Biochemist: Which surface of the chemotaxis phosphatase CheX does this antibody Fv cover?

The target is MANSDIYVAELTSNLRKFVDDSVTERPTYISPDIPSGCYISQNITGDYNAVSAIYGDKEALRQFSVNYAKMELEEYSEVVDELASDFLNLHNGLFVVRLSREFSTESSLDPPMFDPDKAVSAENRTIHMIPYDFSFGSLVFVLIE

The starting design is VH: DVQLQESGPSLVKPSQTLSLTCSVTGDTRSLSLISWIRKFPGNRLEYMGYVYNDRRAYYNPSLKSRISITRDTSKNQYYLDLNSVTTEDTATYYCANVFLNYWGQGTLVTVSA VL: DIVLTQSPATLSVTPGNSVSLSCRASQSVDDRVHWYQQKSHESPRLLIKFAFVLLSGIPSRFSGSGSGTDFTLSINSVETEDFGMYFCQQNYKKTFTFGGGTKLEIK

Backbone model:
């Protein structure tokens, strides 16, 4: 089972548990480019190296963060990005634990980032696009490995 | 790194307003939402509320009639006002980020005549 | 209000032994329980979120379990730096509450 397949399996499970139990995944695909405006991310380093990111419409991100954090957020703001990046940290933490159990690997997580001025870079790596349909809209997760 | 620091008076008289400031320094990515928490003598922690923009805050229902949490983004400062204090408000007051994984050092406030 | 009851209030342990700290909620909070450590003269430090998710940088001797109303923080082979107060906290709905704490002290 490829690391990207494990990543998607964990992601679907974590999204259903922590955000929206009705979420459906769409087929993962490879993209030649990272979408413009993709800046909510986290680096995974160590035995497995990748960039994990989330991208999508601001209103969908707002509702995503409301569901995840259970906070009153009536409008988009930078706090929405911070909350979405924390979900990445949660998911990526569970993911690297699963890799450790299955493959005896050791990986670390850098602090999540959500600075709009510091967009994610692929650096000649493979860009997996992992789209999801939520009850409130669609978001795309990005895995660069 | 992010650093949070509480400041304000260490002694407040009953019936007055307790006013504290949380100053946030370091990586600007961490400035979007600040919470206030207090620890009473006897080690009981109470979540007080948060502010996420200039007009929107969440307050613990037990404090809602007395509390105001505000921010000044130009100064990277967050403010706690607690009106009509009594000796039961004596506590160490902390500011922290939304996920409570970055905390200030805390400031002890004593309410006494 | 959701009340979190921690037990025991104080737990004495010899370094090297393992311990479990209990947090019980007055109603179901699913897995929305988080664990904090507070050492003397320090601020609280988040150890575990969502009952079982260990934060980056926290030693693997810490683990969490439980769901619904009964939650446990376990420390395998306690070290001298682990002594201090431990708090659970819930945020299942918009109400945020903490448990009364367990003091972990040297036997």
């Amino acid at each position: 089972m490829a690391n990207s397949d494990i990543y998607v399996a964990e992601l679907t499970s974590n999204l259903r548990k922590f955000v929206d139990d009705s979420v459906t995944e769409r087929p993962t695909y490879i993209s030649p480019d990272i979408p413009s405006g993709c800046y909510i991310s986290q680096n995974i380093t160590g035995d497995y190296n990748a960039v994990s990111a989330i991208y999508g419409d601001k209103e969908a991100l707002r509702q995503f963060s409301v569901n995840y954090a259970k906070m009153e957020l009536e409008e988009y703001s930078e706090v929405v990005d911070e909350l979405a990046s924390d979900f990445l940290n949660l998911h990526n933490g569970l993911f690297v634990v699963r890799l450790s159990r299955e493959f005896s690997t050791e990986s670390s997580l850098d602090p999540p980032m959500f600075d709009p001025d510091k967009a994610v870079s692929a650096e000649n790596r493979t860009i997996h696009m992992i789209p999801y349909d939520f009850s409130f809209g669609s978001l795309v997760f990005v895995l660069i490995e | 790194d992010v650093q949070l620091q509480e400041s304000g008076p260490s002694l407040v008289k009953p019936s007055q307003t307790l006013s504290l400031t949380c100053s946030v320094t370091g990586d600007t990515r961490s400035l979007s939402l600040i919470s206030w928490i207090r620890k009473f003598p006897g080690n009981r922690l109470e979540y007080m509320g948060y502010v996420y923009n200039d007009r929107r805050a969440y307050y613990n229902p037990s404090l809602k009639s007395r509390i105001s949490i505000t921010r000044d983004t130009s100064k990277n400062q967050y403010y706690l006002d607690l009106n009509s204090v009594t000796t039961e408000d004596t506590a160490t007051y902390y500011c922290a980020n939304v996920f409570l994984n970055y905390w200030g050092q805390g400031t002890l406030v004593t309410v006494s005549a | 209000d959701i009340v979190l009851t921690q037990s025991p209030a104080t737990l004495s342990v010899t370094p090297g032994n393992s311990v479990s700290l209990s947090c019980r909620a007055s109603q179901s909070v699913d897995d929305r329980v988080h664990w904090y450590q507070q050492k003397s003269h320090e601020s609280p430090r988040l150890l575990i979120k969502f009952a079982f998710v260990l934060l980056s940088g926290i030693p693997s001797r810490f683990s969490g379990s439980g769901s619904g109303t009964d939650f446990t923080l376990s420390i395998n082979s306690v070290e001298t730096e682990d002594f201090g107060m431990y708090f659970c906290q819930q945020n299942y709905k918009k109400t945020f509450t903490f448990g009364g704490g367990t003091k972990l002290e040297i036997k």

Structural biologist: A largely acidic loop, K70 to S77, the neighbouring helices, and an outlying patch at F114 and D115. Target residues have no prefix, H: and L: mark the heavy and light chains, and numbering is sequential along each chain. All structures and binding outcomes here are computed, not measured.

Biochemist: The first round combines H:R29→K, H:Y52→L and H:R56→F. Would that be expected to raise or lower binding?

Structural biologist: Lower it sharply, most likely. Originally H:R29 rests on F114 and D115, H:Y52 lies against L73 and V79 and hydrogen-bonds to the E74 backbone, and H:R56 forms a salt bridge with E74. The variant has no reliable pose, so I can't apportion blame.

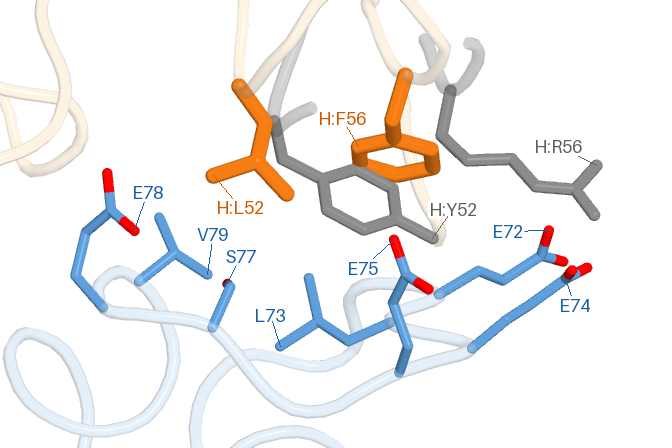
H:Y52→L and H:R56→F near L73, E74 and V79, with old side chains gray, new ones orange and target residues blue. Dashes in these pictures mark polar contacts in a single prediction; only those that persist from model to model count as bonds in the text.

Biochemist: Suppose I claim that H:R29→W with L:R32→S beats the running best. Do you agree?

Structural biologist: I disagree; predicted binding is about equal, so neither is kept. Tryptophan retains F114 but loses D115. Serine gives up hydrogen bonds to the F18 and Y68 backbones, but also removes a positive charge beside K70, which may compensate.

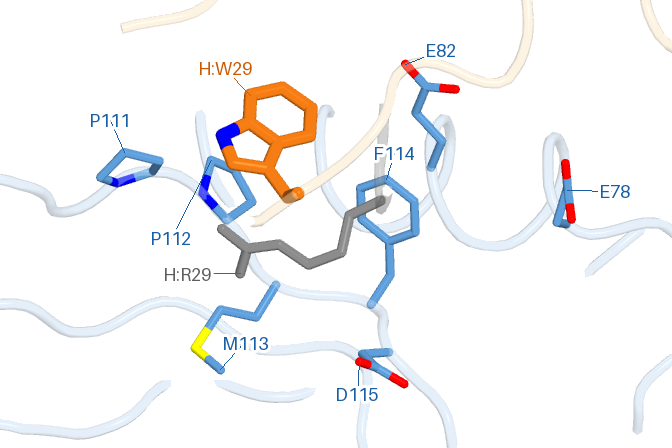
H:R29→W beside F114 and D115.

Biochemist: Is binding worse or better with H:N53→Y?

Structural biologist: Far worse, in the prediction. This CDR-H2 asparagine hydrogen-bonds to E75. A bulky ring may not fit there, though the variant's placement is too uncertain to tell.

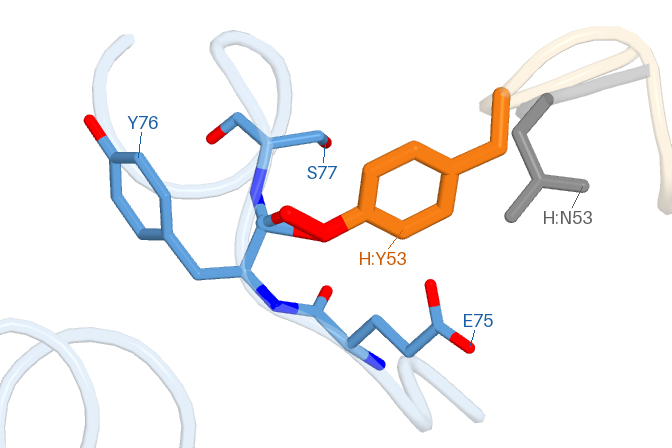
H:N53→Y near E75, Y76 and S77.

Biochemist: Before I order H:Y52→N, H:F99→Y and L:R32→Y together, do they hurt binding?

Structural biologist: Yes, predicted binding suffers badly. They remove the ring against L73 and V79, add a hydroxyl where H:F99 meets Y68, L83 and D86, and replace the arginine that bonds to the target's backbone. No dependable pose emerges to separate those effects.

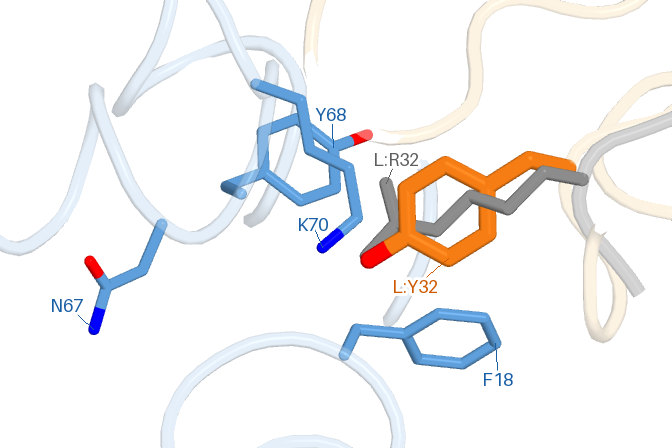
L:R32→Y near F18, Y68 and K70, with the variant laid onto the earlier design's pose.

Biochemist: What consequence do H:Y50→I, H:R56→A and L:F52→V have?

Structural biologist: Modelled binding becomes much weaker. H:Y50 normally touches M71 and bonds to the E72 backbone, H:R56 pairs with E74, and L:F52 contacts K17 and L94. Smaller nonpolar side chains cannot supply those polar bonds, but their own contacts are unresolved.

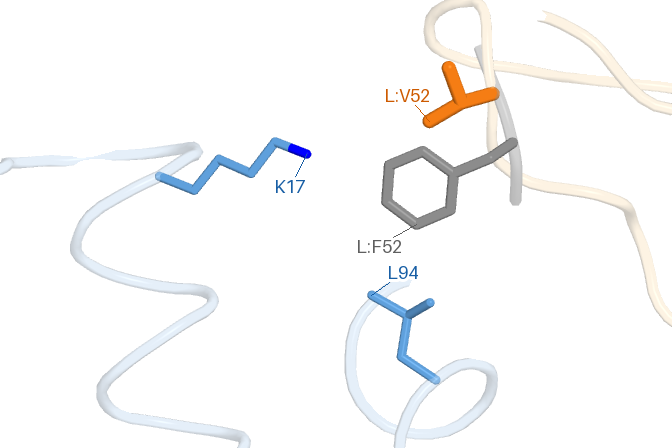
L:F52→V beside K17 and L94.

Biochemist: With H:N101→R, is binding tightened or loosened?

Structural biologist: Tightened, by the prediction, and this becomes the running best. Neither side chain at this CDR-H3 position holds a steady target contact, so contacts don't explain it. Extra positive charge might suit the acidic surface from a distance.

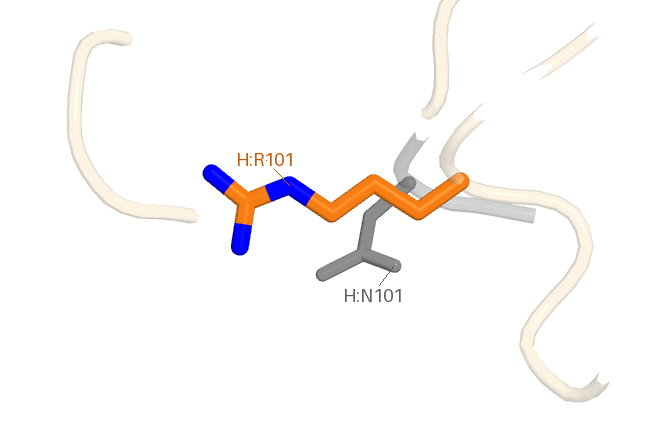
H:N101→R, with no target residue close enough to draw.

Biochemist: Would H:Y50→E, L:R32→P and L:F96→L raise or lower binding relative to that?

Structural biologist: They are expected to lower it greatly. H:50 lets go of M71 and E72, L:32 of F18, N67, Y68 and K70, and L:96 of M71. The binder shifts, gaining salt bridges to D117 and K118 that apparently cannot replace its grip on the loop.

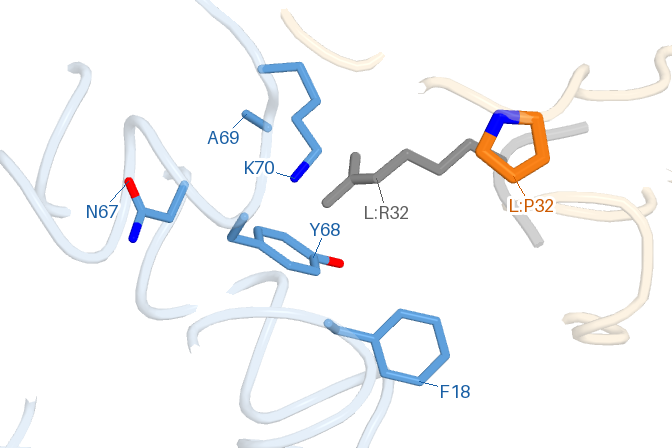
L:R32→P near F18, N67, Y68 and K70.

Biochemist: Say I claim H:N53→T, L:R32→W and L:K94→L make a better binder. Agree or disagree?

Structural biologist: Agree, it is predicted to bind better, and all three carry forward. Threonine settles against E75, which asparagine only grazes in the previous best. Tryptophan lies against F18 and K70 without arginine's like charge. Leucine trades a salt bridge to E72 for packing against M71 and E72. Added nonpolar contact may be the reason, but no single mutation can take the credit.

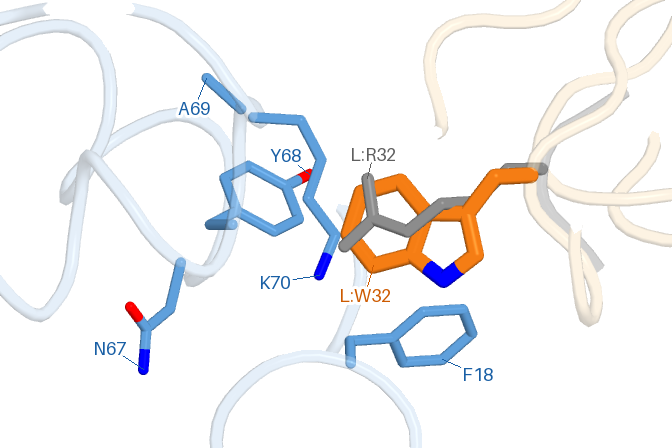
L:R32→W beside F18, Y68 and K70.

Biochemist: Is binding worse or better with H:L31→A and H:F99→L?

Structural biologist: Better, as computed, so both join the running best. Alanine leaves E78 and just brushes E82, while leucine keeps L83 and D86 but loses Y68 and A69. Contact with K17 passes from L:F52 to L:D31. These changes don't readily explain the gain.

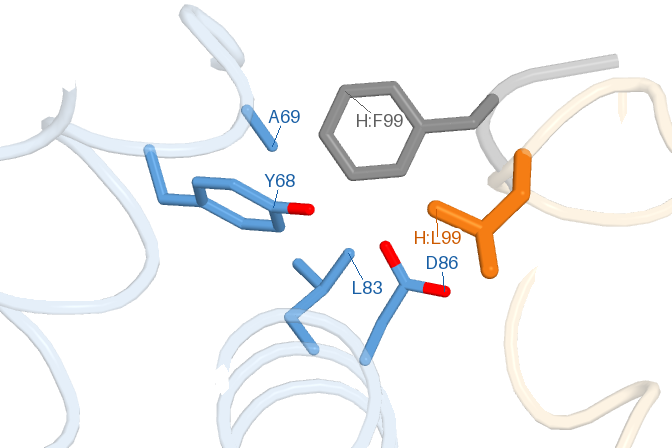
H:F99→L near Y68, A69, L83 and D86.

Biochemist: Would I hurt binding by ordering H:N97→H, H:V98→Y and L:W32→D?

Structural biologist: Yes, the predicted loss is large. Histidine turns a glancing contact with E82 into a hydrogen bond, and aspartate pairs with K70 but abandons F18 and Y68. Tyrosine touches only E82, whereas valine also reaches M71, V79 and L83. The polar gains seem a poor exchange for hydrophobic packing.

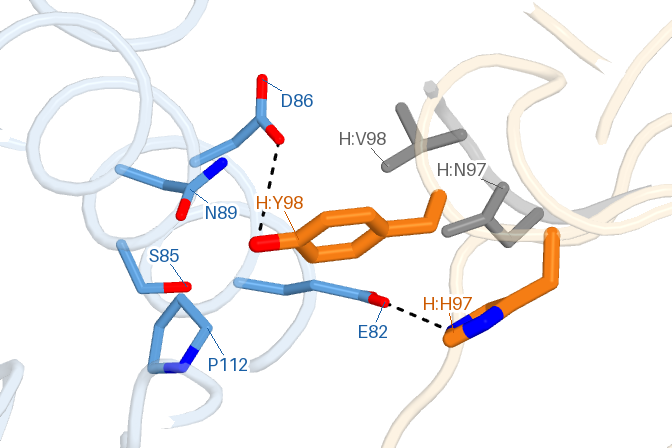
H:V98→Y and H:N97→H near E82 and D86, with the old binder laid onto the new pose.

Biochemist: What does L:W32→Y alone do?

Structural biologist: Predicted binding becomes far weaker. Tyrosine keeps K70 but loses F18 and the hydrogen bond to the Y68 backbone, and L:F96 slips off M71. Tryptophan's larger ring and its NH probably provide a geometry that tyrosine cannot copy.

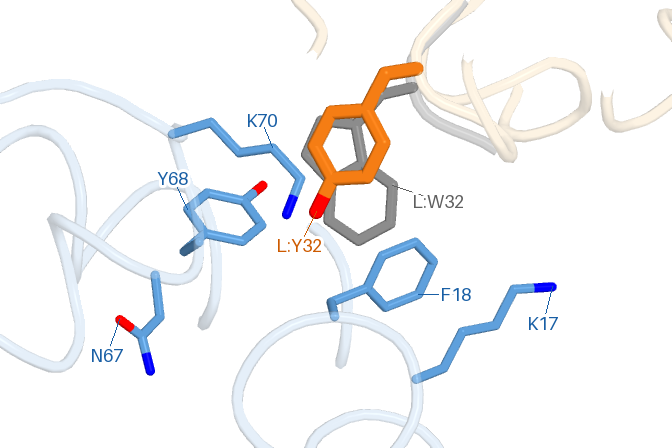
L:W32→Y beside F18, Y68 and K70.

Biochemist: Does H:Y52→L by itself tighten or loosen binding?

Structural biologist: It loosens it, as modelled. Leucine still meets L73, but misses V79 and the E74 backbone bond. That suggests tyrosine's reach and hydroxyl suit this stretch of loop better than hydrophobicity alone.

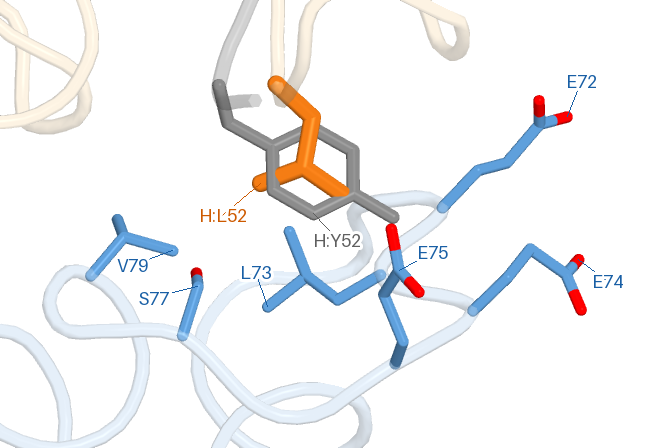
H:Y52→L near L73, E74 and V79.

Biochemist: Should I expect H:Y50→L with L:V53→M to raise or lower binding?

Structural biologist: The prediction is much lower binding. In the running best, H:Y50 holds M71 and the E72 backbone, and L:V53 touches L90. Losing the tyrosine or crowding L90 could be responsible, but there is no trustworthy pose to decide from.

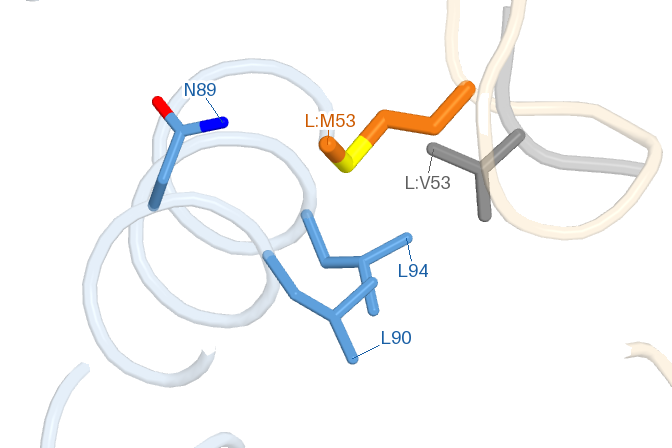
L:V53→M near N89, L90 and L94.

Biochemist: Would you agree that H:L33→E with H:Y52→N improves on the running best?

Structural biologist: No, it is computed to bind far worse. H:L33 sits against M71 and V79, and H:Y52 against L73 and V79. Charged or small polar replacements plausibly suit that greasy patch poorly, although the variant can't be placed with confidence.

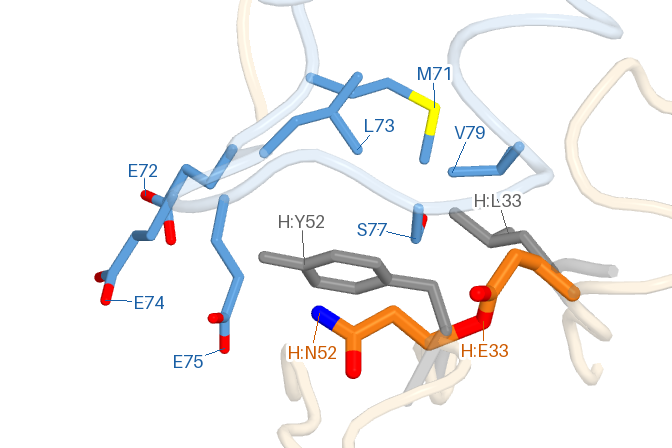
H:L33→E and H:Y52→N near M71, L73 and V79.

Biochemist: Worse or better with L:N91→L and L:L94→M?

Structural biologist: Much worse, by prediction. Methionine preserves the contacts with M71 and E72, but leucine loses asparagine's hydrogen bond to the A69 backbone and merely skims K70. L:W32 also loses its bond to Y68, and H:Y58 leaves E72. I suspect the backbone bonds, though neither mutation is isolated.

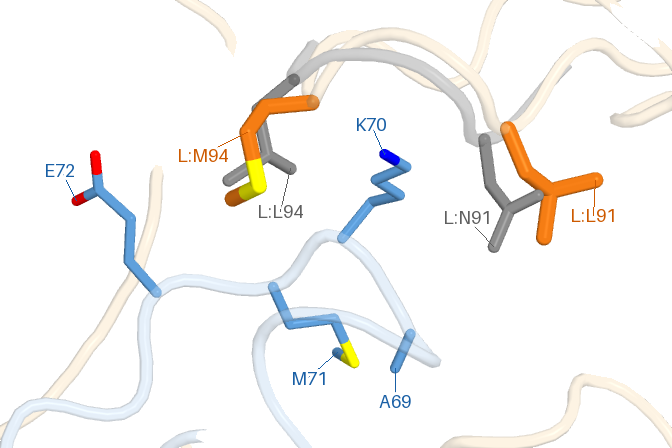
L:N91→L and L:L94→M along A69, K70, M71 and E72.

Biochemist: Before H:L99→M and L:L94→K go on the order sheet, does that pair hurt?

Structural biologist: Yes, modelled binding suffers. Methionine keeps L83 but loses D86. Lysine restores the E72 salt bridge but gives up M71, and H:Y58 parts from E72. Charge pairing seemingly fails to repay the lost packing.

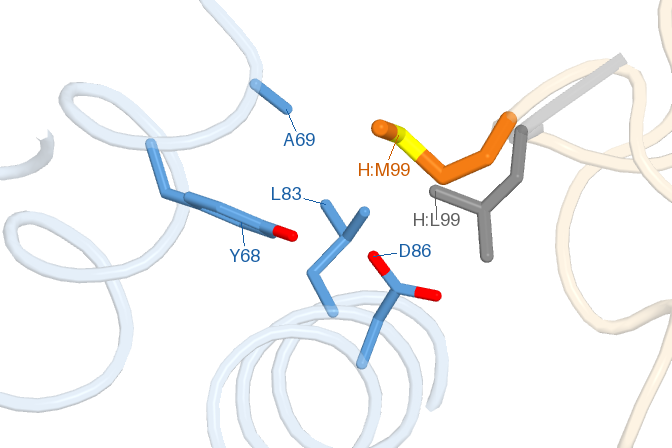
H:L99→M near Y68, L83 and D86.

Biochemist: Which design is best overall?

Structural biologist: The one from round nine, predicted to bind far better than the start. It carries H:L31→A, H:N53→T, H:F99→L, H:N101→R, L:R32→W and L:K94→L.

Its sequence is VH: DVQLQESGPSLVKPSQTLSLTCSVTGDTRSASLISWIRKFPGNRLEYMGYVYTDRRAYYNPSLKSRISITRDTSKNQYYLDLNSVTTEDTATYYCANVLLRYWGQGTLVTVSA VL: DIVLTQSPATLSVTPGNSVSLSCRASQSVDDWVHWYQQKSHESPRLLIKFAFVLLSGIPSRFSGSGSGTDFTLSINSVETEDFGMYFCQQNYKLTFTFGGGTKLEIK

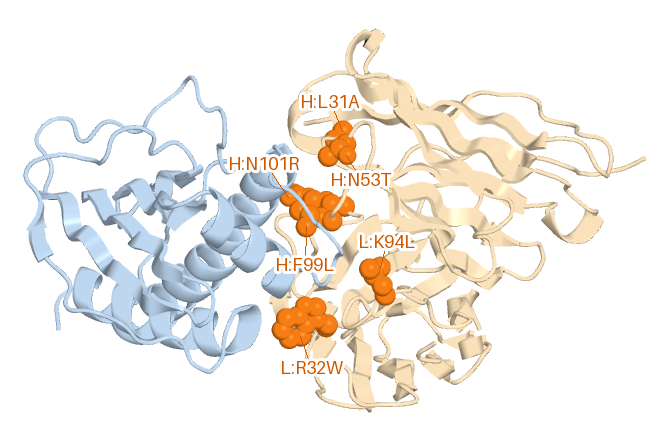
The final complex, with the target pale blue, the binder pale orange and side chains that differ from the start as orange spheres.

Biochemist: So what does this target want from a binder?

Structural biologist: The predictions favor hydrophobic cover over M71, V79 and L83, supplied by H:L33, H:V98, H:L99, L:L94 and L:F96. They also favor side chains that hydrogen-bond to the target's backbone from Y68 to E74: tryptophan at L:32, asparagine at L:91, and tyrosines at H:50 and H:52. Single mutations support L:W32 and H:Y52, while the others rest on contacts and combined changes.

Around that core, the favored design matches charges: H:R29 with E78 and D115, H:R56 with E74 and E75, L:K49 with D86, and L:D31 with K17. Arginine at H:101 is favored without any steady contact. The predictions argue against a bulky ring at H:53, against treating aromatics at L:32 as interchangeable, and against buying salt bridges at the cost of core packing or backbone hydrogen bonds.